# Antibody mutations against a bacterial AIG2-like protein

## The starting design

The starting design is an antibody Fv with no reliably predicted position on its target, a bacterial gamma-glutamylcyclotransferase AIG2-like domain-containing protein. All structures and binding outcomes here are computed rather than measured.

Target: MRPELLFVYGTLRRGAGSRMHGLIARSGTFVGMATFQGLLYRIGTYPGAVASANPRHTVLGEIYRLRAPDFVFRRLDRYEGCGPGFGQDPEYARKRCPLTLASGEAVQAWIYLYIHHTEDLPLIPSGDFLHRSAR

Starting design: VH: EVQLVESGGGLVQPGRSLTLSCGASGFTFSKYMMHWVRQAPGKGLEWVSGINYDSSYAGYADSVKGRFIISRDNAKNSLYLHMRSLTAEDTALYYCAKGKRRWLPRYGEFEYWGQGTLVTVSS VL: QSVLTQPPSVSAAPGQKVAISCSGSTSDDARFDVSWYQQFPGTAPKLLLYDNSERPSGIPDRFSGSKSGTSATLGITGLQTGDEAVYFCSTDDRIRRIGLFGGGTKLTVL

Co-folded model of the target and the binder:
Amino acid sequence: MRPELLFVYGTLRRGAGSRMHGLIARSGTFVGMATFQGLLYRIGTYPGAVASANPRHTVLGEIYRLRAPDFVFRRLDRYEGCGPGFGQDPEYARKRCPLTLASGEAVQAWIYLYIHHTEDLPLIPSGDFLHRSAR
Amino acid sequence: EVQLVESGGGLVQPGRSLTLSCGASGFTFSKYMMHWVRQAPGKGLEWVSGINYDSSYAGYADSVKGRFIISRDNAKNSLYLHMRSLTAEDTALYYCAKGKRRWLPRYGEFEYWGQGTLVTVSS
Amino acid sequence: QSVLTQPPSVSAAPGQKVAISCSGSTSDDARFDVSWYQQFPGTAPKLLLYDNSERPSGIPDRFSGSKSGTSATLGITGLQTGDEAVYFCSTDDRIRRIGLFGGGTKLTVL
């Protein structure tokens, strides 16, 4: 089967505390750091990204090439609260989007985008969930 | 100034039905998830059911699934719990509770609580 | 399957501090976020902490919270006789779409 690329920017990142990162690491290969053109919001203790038309808006994350994408995505969809069994109230949607590698090269990867209202959520200005941001 | 006022409790025989109501004021009711939480006399708290802001989804504890139906009427700022096939284990003070987050479903965050309405299931 | 465990009681003298634990697992360990509630006899519960450590307006800073893995702790310093109550933790299992409460901890201030 063709390998799929996955971009992770939140609790699924290396060192972010989720055991689901272990699934990604066992089932794939780290490709590199990348940015997504979007805004990053804080939803309590975890983040959510939304797309932005402003190219200055960036979300930092990690790209993995998955060896068994169907197996991995079935588990990750449950973790992200989307897909079958979550009815009409999912929290994220998985979409294929262009990302920019550190080299400047554009690639297509799957990303979990936040789909609820963000008007009351704090912005993470750095776009980096693991950054201990200056103000 | 948030107020949640439960009503509709009372004494009911096993196997019968009862509908609880909760009137809400002091906030934009249609933007928040709402819940029922119950407490048997002298016991702890049990989450019973929750319904998101637009009624597109409702969740239930296993102990009540298939017997209880939660609903809301955003035009009347009202929350309901229709309980059928009641048993003695359903005897409790039933609280109406407001979720904390606008738009977002959370099943374990209860910002404001009513004073409860007592349901007693006894022959 | 999903369970939150609290000690049934704790006690300490006025002016001292106490910690109340809340332990368990859910289907979503990375998002084990805990709220705490204070309940006096004959009254409704009151939200004390949310998101593990955040205080709503009006809650004094001598109430604090922390989390490590699937274990959360409510800390109370400068104990007052008015803190005598039952304290509940709660979390949600977002995969099963249910709310969970701990069994409650009765705090006695002696």

HC and LC denote the antibody's heavy and light chains, each numbered sequentially rather than by an antibody scheme.

## CDR-H3 and the surrounding loops

The first candidate combines HC Ser56 to Glu with LC Arg31 to Ser, and the predicted effect on binding is detrimental. Neither version settles into a dependable pose, so contacts cannot explain the decline. The starting design stays.

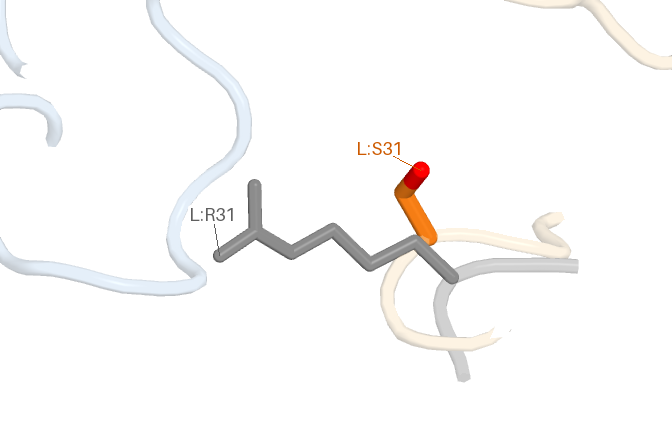
LC Arg31 to Ser, with no target residue near enough to draw; close-ups show old side chains gray, new ones orange and target residues blue. Each close-up shows one of several predicted models, with close polar atoms joined by dashes; a bond that most other predictions lack is treated as absent in the text.

HC Leu104 to Asn with LC Arg94 to Lys is predicted to bind more tightly and becomes the best design so far. A defined pose appears: HC Asn104 hydrogen-bonds to target Tyr114, while LC Lys94 lies against target Tyr46 and hydrogen-bonds to it. These polar links plausibly anchor both chains, though neither mutation can be credited alone.

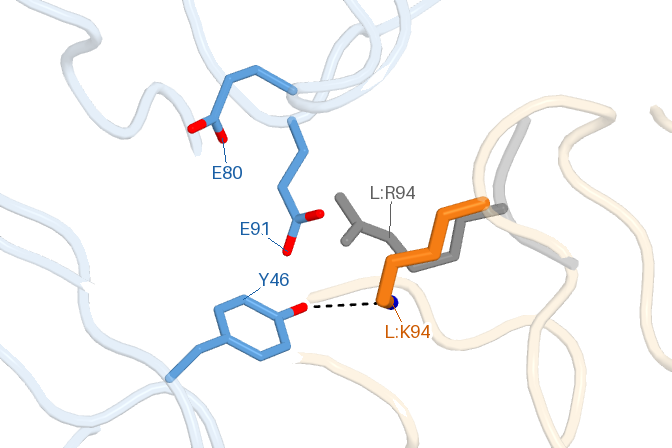
LC Arg94 to Lys, with target Tyr46, Glu80 and Glu91.

Together, HC Tyr53 to Ile, HC Arg102 to Leu and HC Tyr107 to His make for a better predicted binder, and all are kept. HC Leu102 gives up arginine's salt bridges to target Glu119 and Asp120 and rests against Glu119, while the HC Trp103 backbone gains a hydrogen bond to target His116. HC Ile53 and His107 make no lasting contact. This acidic patch apparently does not require a positive partner.

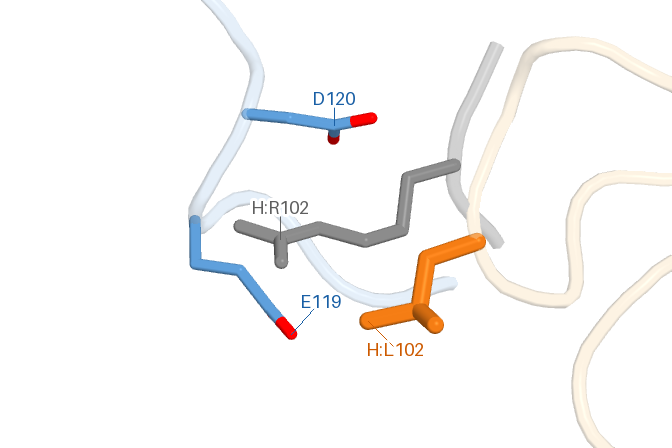
HC Arg102 to Leu, with target Glu119 and Asp120.

The modelled effect of HC Trp103 to Tyr is favorable, and it is carried forward. Tyrosine keeps the contact with target His117 but loses the backbone bond to His116. Beside it, HC Leu102 now reaches target Asp120 and HC Asn104 settles against His116, suggesting that the smaller ring lets CDR-H3 fit more closely.

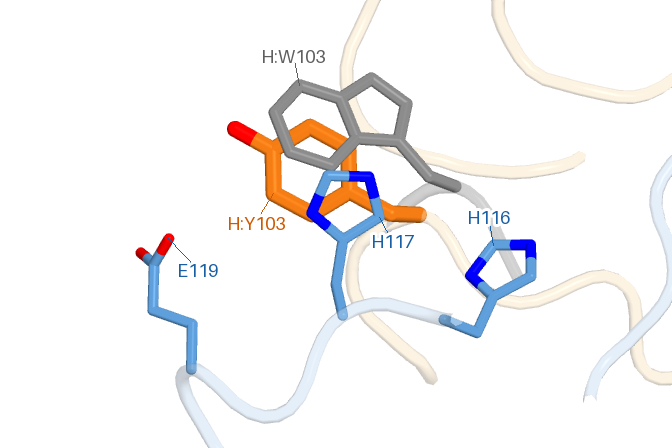
HC Trp103 to Tyr, with target His116, His117 and Glu119.

## Light-chain loops and CDR-H3

A candidate with HC Arg101 to Met, LC Arg31 to Thr and LC Asp33 to Thr is expected to bind far more loosely and is dropped. LC Arg31 lies against target Tyr46 and Tyr79, bonds to the Tyr79 backbone and forms a salt bridge with Glu80; threonine only grazes this area. LC Thr33 keeps a hydrogen bond to target Thr45, and HC Met101 meets target Ile43. Losing the long arginine's contacts is a plausible cause, but it is not isolated.

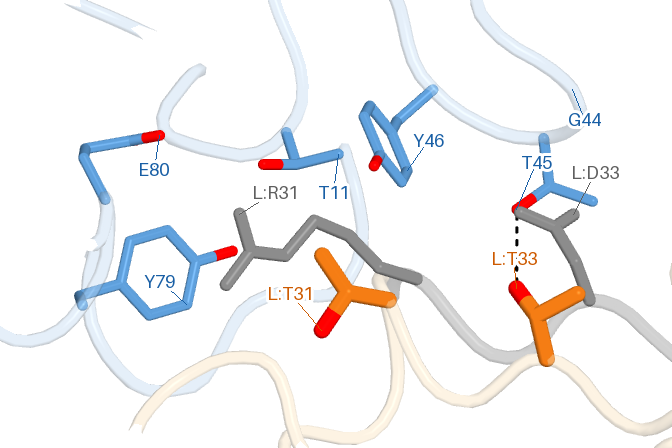
LC Arg31 to Thr and LC Asp33 to Thr, with target Thr45, Tyr46, Tyr79 and Glu80.

LC Pro56 to Ala leaves predicted binding essentially unchanged and is not adopted. Neither residue at this CDR-L2 position stays in contact with the target.

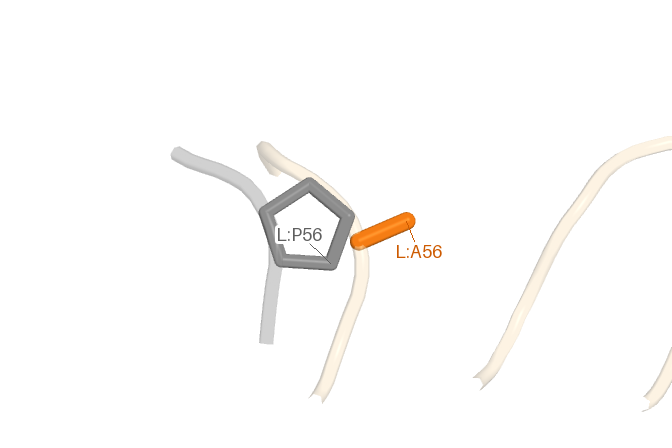
LC Pro56 to Ala, with no target residue near enough to draw.

The effect of HC Leu102 to Phe with LC Asp28 to Met is predicted to be detrimental, so both are discarded. HC Phe102 contacts target His117 and Glu119 instead of Glu119 and Asp120, and HC Asn104 no longer rests against target His116. LC Met28 loses aspartate's hydrogen bond and packing with target Tyr79. Either disturbance could matter in this comparison.

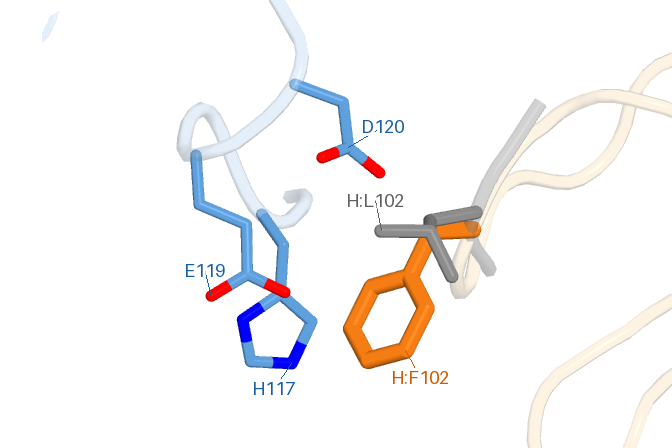
HC Leu102 to Phe, with target His117, Glu119 and Asp120.

## Around target Gln88

HC Tyr57 to His with HC Arg106 to Lys is modelled as looser than the best design so far, which stands. In CDR-H2, tyrosine lies against target Gln88, whereas the smaller histidine only brushes it. HC Lys106 loses arginine's hydrogen bond to the target Ile43 backbone. Both replacements may lack the reach of the originals.

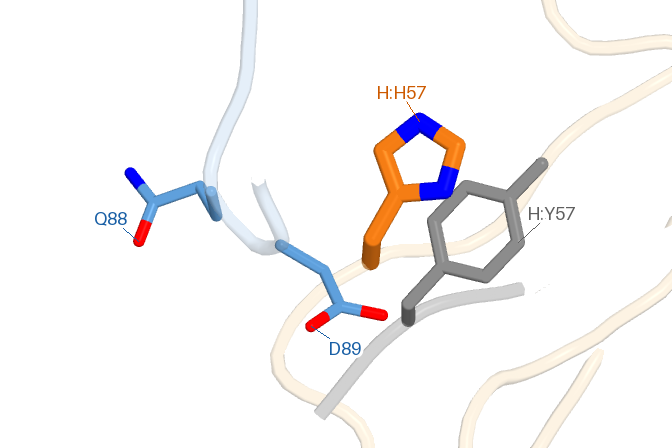
HC Tyr57 to His, with target Gln88 and Asp89.

LC Arg97 to Glu makes for a much worse predicted binder and is rejected. In CDR-L3, arginine hydrogen-bonds to the target Gln88 backbone. Glutamate actually contacts more of that loop, from Gly87 to Asp89, but HC Asn104 loses its packing with target His116 and LC Ala30 with target Gly17. Negative charge near target Asp89 and Glu91 may be costly despite the added contacts.

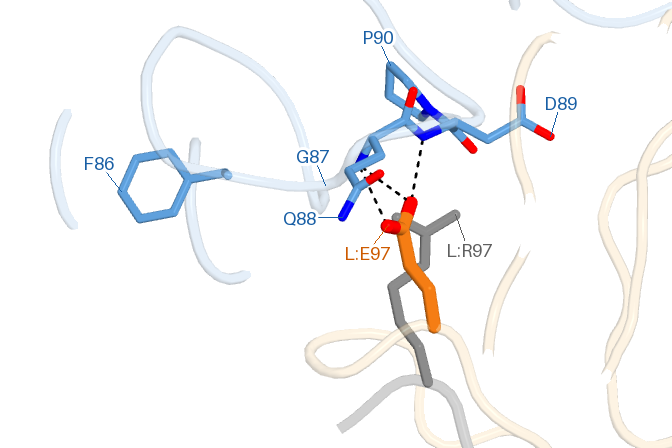
LC Arg97 to Glu, with the target stretch from Phe86 to Pro90.

## CDR-L1 and the heavy-chain loops

The computed effect of LC Ala30 to Gly is unfavorable, so alanine stays. Alanine nestles against target Thr11, Gly17 and Ser18, with a backbone hydrogen bond to Thr45. Glycine only skims the surface, probably because removing the methyl group leaves a gap and loosens the loop.

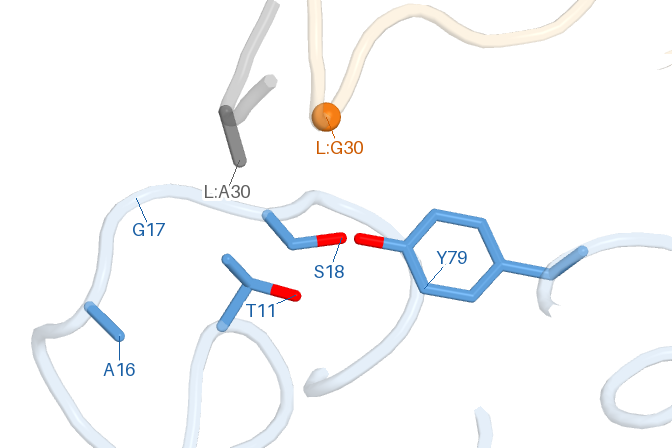
LC Ala30 to Gly, with target Thr11, Gly17, Ser18 and Tyr79.

LC Asp28 to Met, now alone, is predicted to be about level with the best design so far and is not kept. The contacts with target Tyr79 vanish again, perhaps offset by new hydrogen bonds from HC Tyr103 to target Glu119 and HC Arg106 to target Tyr46. This points to HC Phe102 as the likelier liability in the earlier pair.

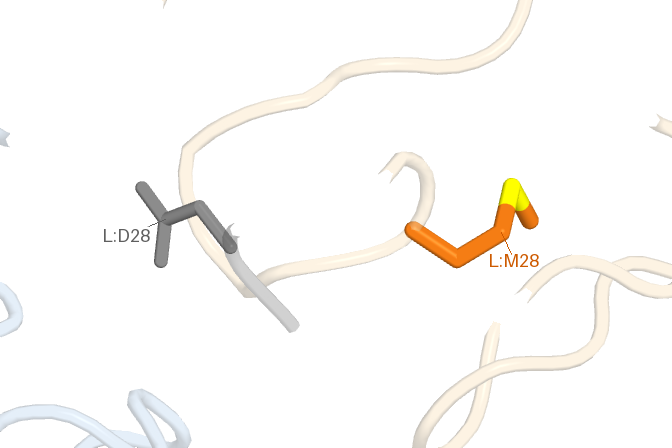
LC Asp28 to Met, with no target residue near enough to draw.

Combining HC Tyr57 to Val, HC Arg101 to Asn and HC Asn104 to Phe makes for a far weaker predicted binder, and none is retained. HC Phe104 cannot reproduce asparagine's hydrogen bonds to target Tyr114 and His116. HC Val57 contacts target Asp89 instead of Gln88, and HC Asn101 loses arginine's faint contacts around target Ile43. The lost hydrogen bonds are a reasonable suspect, though all the mutations may contribute.

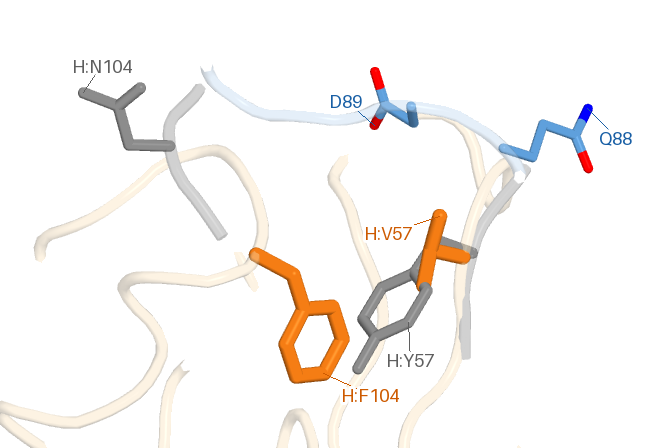
HC Asn104 to Phe and HC Tyr57 to Val, with target Gln88 and Asp89.

The predicted effect of LC Asp33 to Ala is favorable, giving a new best design so far. Alanine gives up aspartate's hydrogen bonds to target Thr45 and its contact with Gly44, but still rests against Thr45. HC Arg106 gains packing and a hydrogen bond with target Tyr46, and HC Tyr103 meets target Glu119. A small neutral side chain may spare the cost of burying a charge.

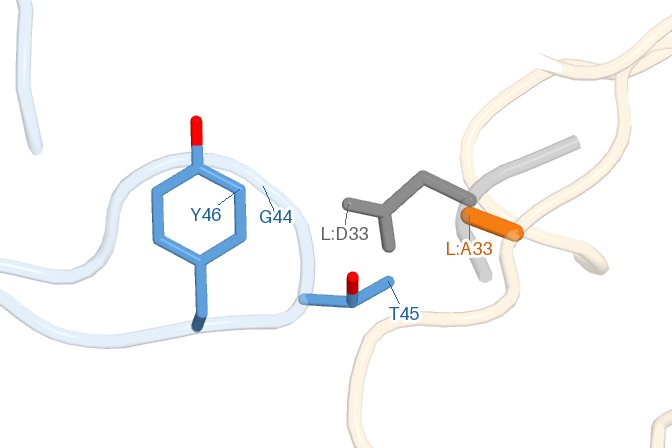
LC Asp33 to Ala, with target Gly44, Thr45 and Tyr46.

## CDR-H2, CDR-L3 and the base of CDR-H3

HC Tyr57 to Trp, HC Pro105 to Ile and LC Arg97 to Glu together are expected to bind much more loosely and are set aside. HC Trp57 keeps only a glancing contact with target Gln88, and LC Glu97 loses the bond to its backbone. HC Ile105 retains proline's contact with target His116 and adds Asp89. The glutamate, already harmful alone, may account for the drop.

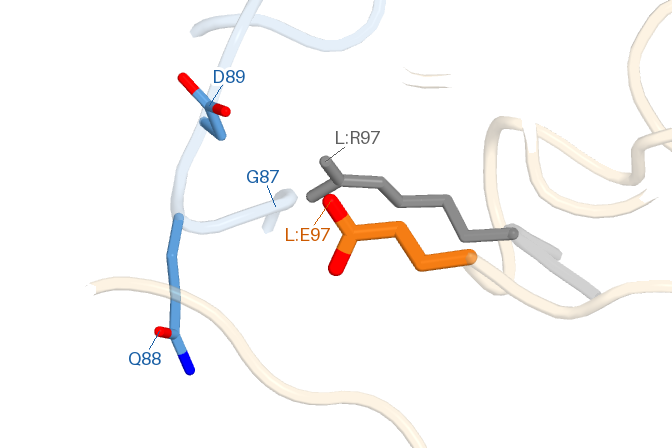
LC Arg97 to Glu, with target Gly87, Gln88 and Asp89.

With HC Tyr57 to Trp, HC Gly108 to Ala and LC Arg97 to Glu, the predicted binder is far worse, and the candidate is dropped. HC Trp57 covers target Gln88 and Asp89, while HC position 108 makes no lasting contact either way. LC Glu97 trades the Gln88 backbone bond for contact with target Gly87. The larger ring apparently cannot offset the charge reversal.

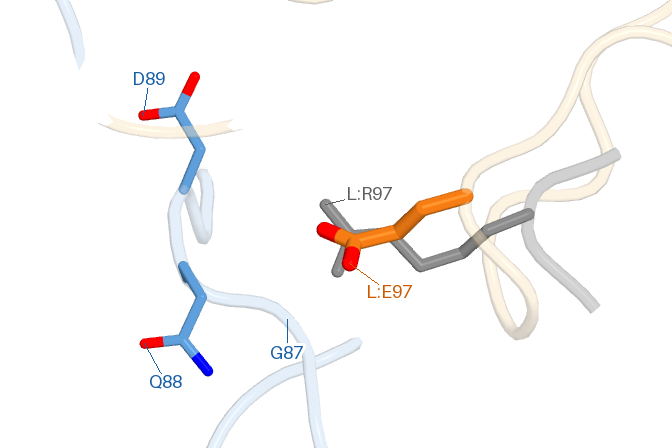
LC Arg97 to Glu, beside target Gly87, Gln88 and Asp89.

The modelled effect of HC Glu109 to Lys is strongly detrimental, so glutamate remains. It has no lasting target contact, yet with lysine the antibody no longer docks reliably. Interface contacts do not explain this; the glutamate may support the shape of the arginine-rich CDR-H3.

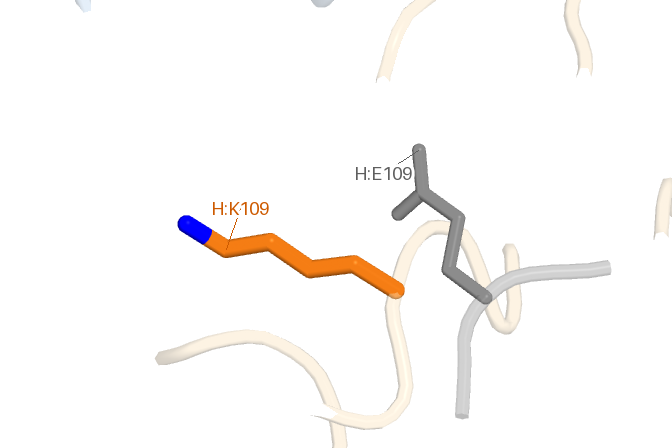
HC Glu109 to Lys, with no target residue near enough to draw.

HC Tyr57 to Trp with LC Arg97 to Glu is predicted to bind far more loosely and is not adopted. Tryptophan covers target Gln88 and Asp89, and glutamate keeps a bond to the Gln88 backbone, but HC Arg106 loses its hold on target Tyr46. Every candidate with LC Glu97 fares badly whether or not that backbone bond survives, which implicates charge. The tryptophan's own effect is unresolved.

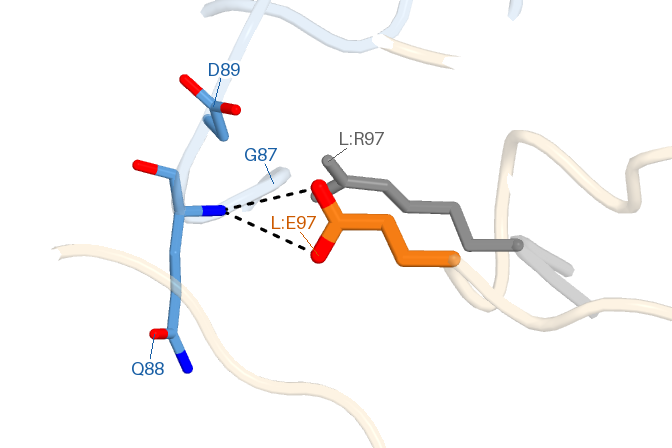
LC Arg97 to Glu, near target Gly87, Gln88 and Asp89.

## The complete interface

The best design overall has a confidently modelled interface and far better predicted binding than the start. It carries HC Ile53, Leu102, Tyr103, Asn104 and His107, with LC Ala33 and Lys94.

Final design: VH: EVQLVESGGGLVQPGRSLTLSCGASGFTFSKYMMHWVRQAPGKGLEWVSGINIDSSYAGYADSVKGRFIISRDNAKNSLYLHMRSLTAEDTALYYCAKGKRLYNPRHGEFEYWGQGTLVTVSS VL: QSVLTQPPSVSAAPGQKVAISCSGSTSDDARFAVSWYQQFPGTAPKLLLYDNSERPSGIPDRFSGSKSGTSATLGITGLQTGDEAVYFCSTDDKIRRIGLFGGGTKLTVL

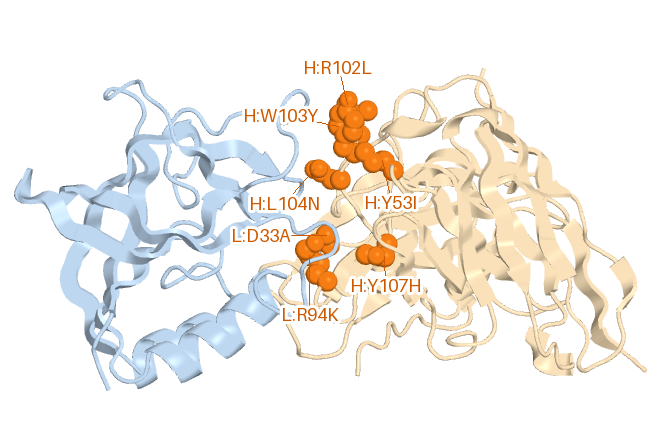
The final complex, with the target pale blue, the binder pale orange and side chains that differ from the start as orange spheres.

Along the target surface from Tyr114 to Asp120, the predictions favor moderately sized, uncharged CDR-H3 residues: leucine at HC 102, tyrosine over tryptophan at HC 103 and a hydrogen-bonding asparagine at HC 104. Around target Tyr46 and Tyr79, they favor long basic side chains that both pack and hydrogen-bond: HC Arg106, LC Arg31 and LC Lys94, the last also pairing with target Glu91. Of these positions, only HC 103 is tested alone.

Alanine is favored at LC 30, against target Thr11, Gly17 and Ser18, and at LC 33, against target Thr45. At target Gln88, the predictions favor keeping LC Arg97 and, less certainly, HC Tyr57.

They argue most clearly against glutamate at LC 97, lysine at HC 109 and glycine at LC 30, and more tentatively against phenylalanine at HC 102 or 104 and short side chains at LC 31.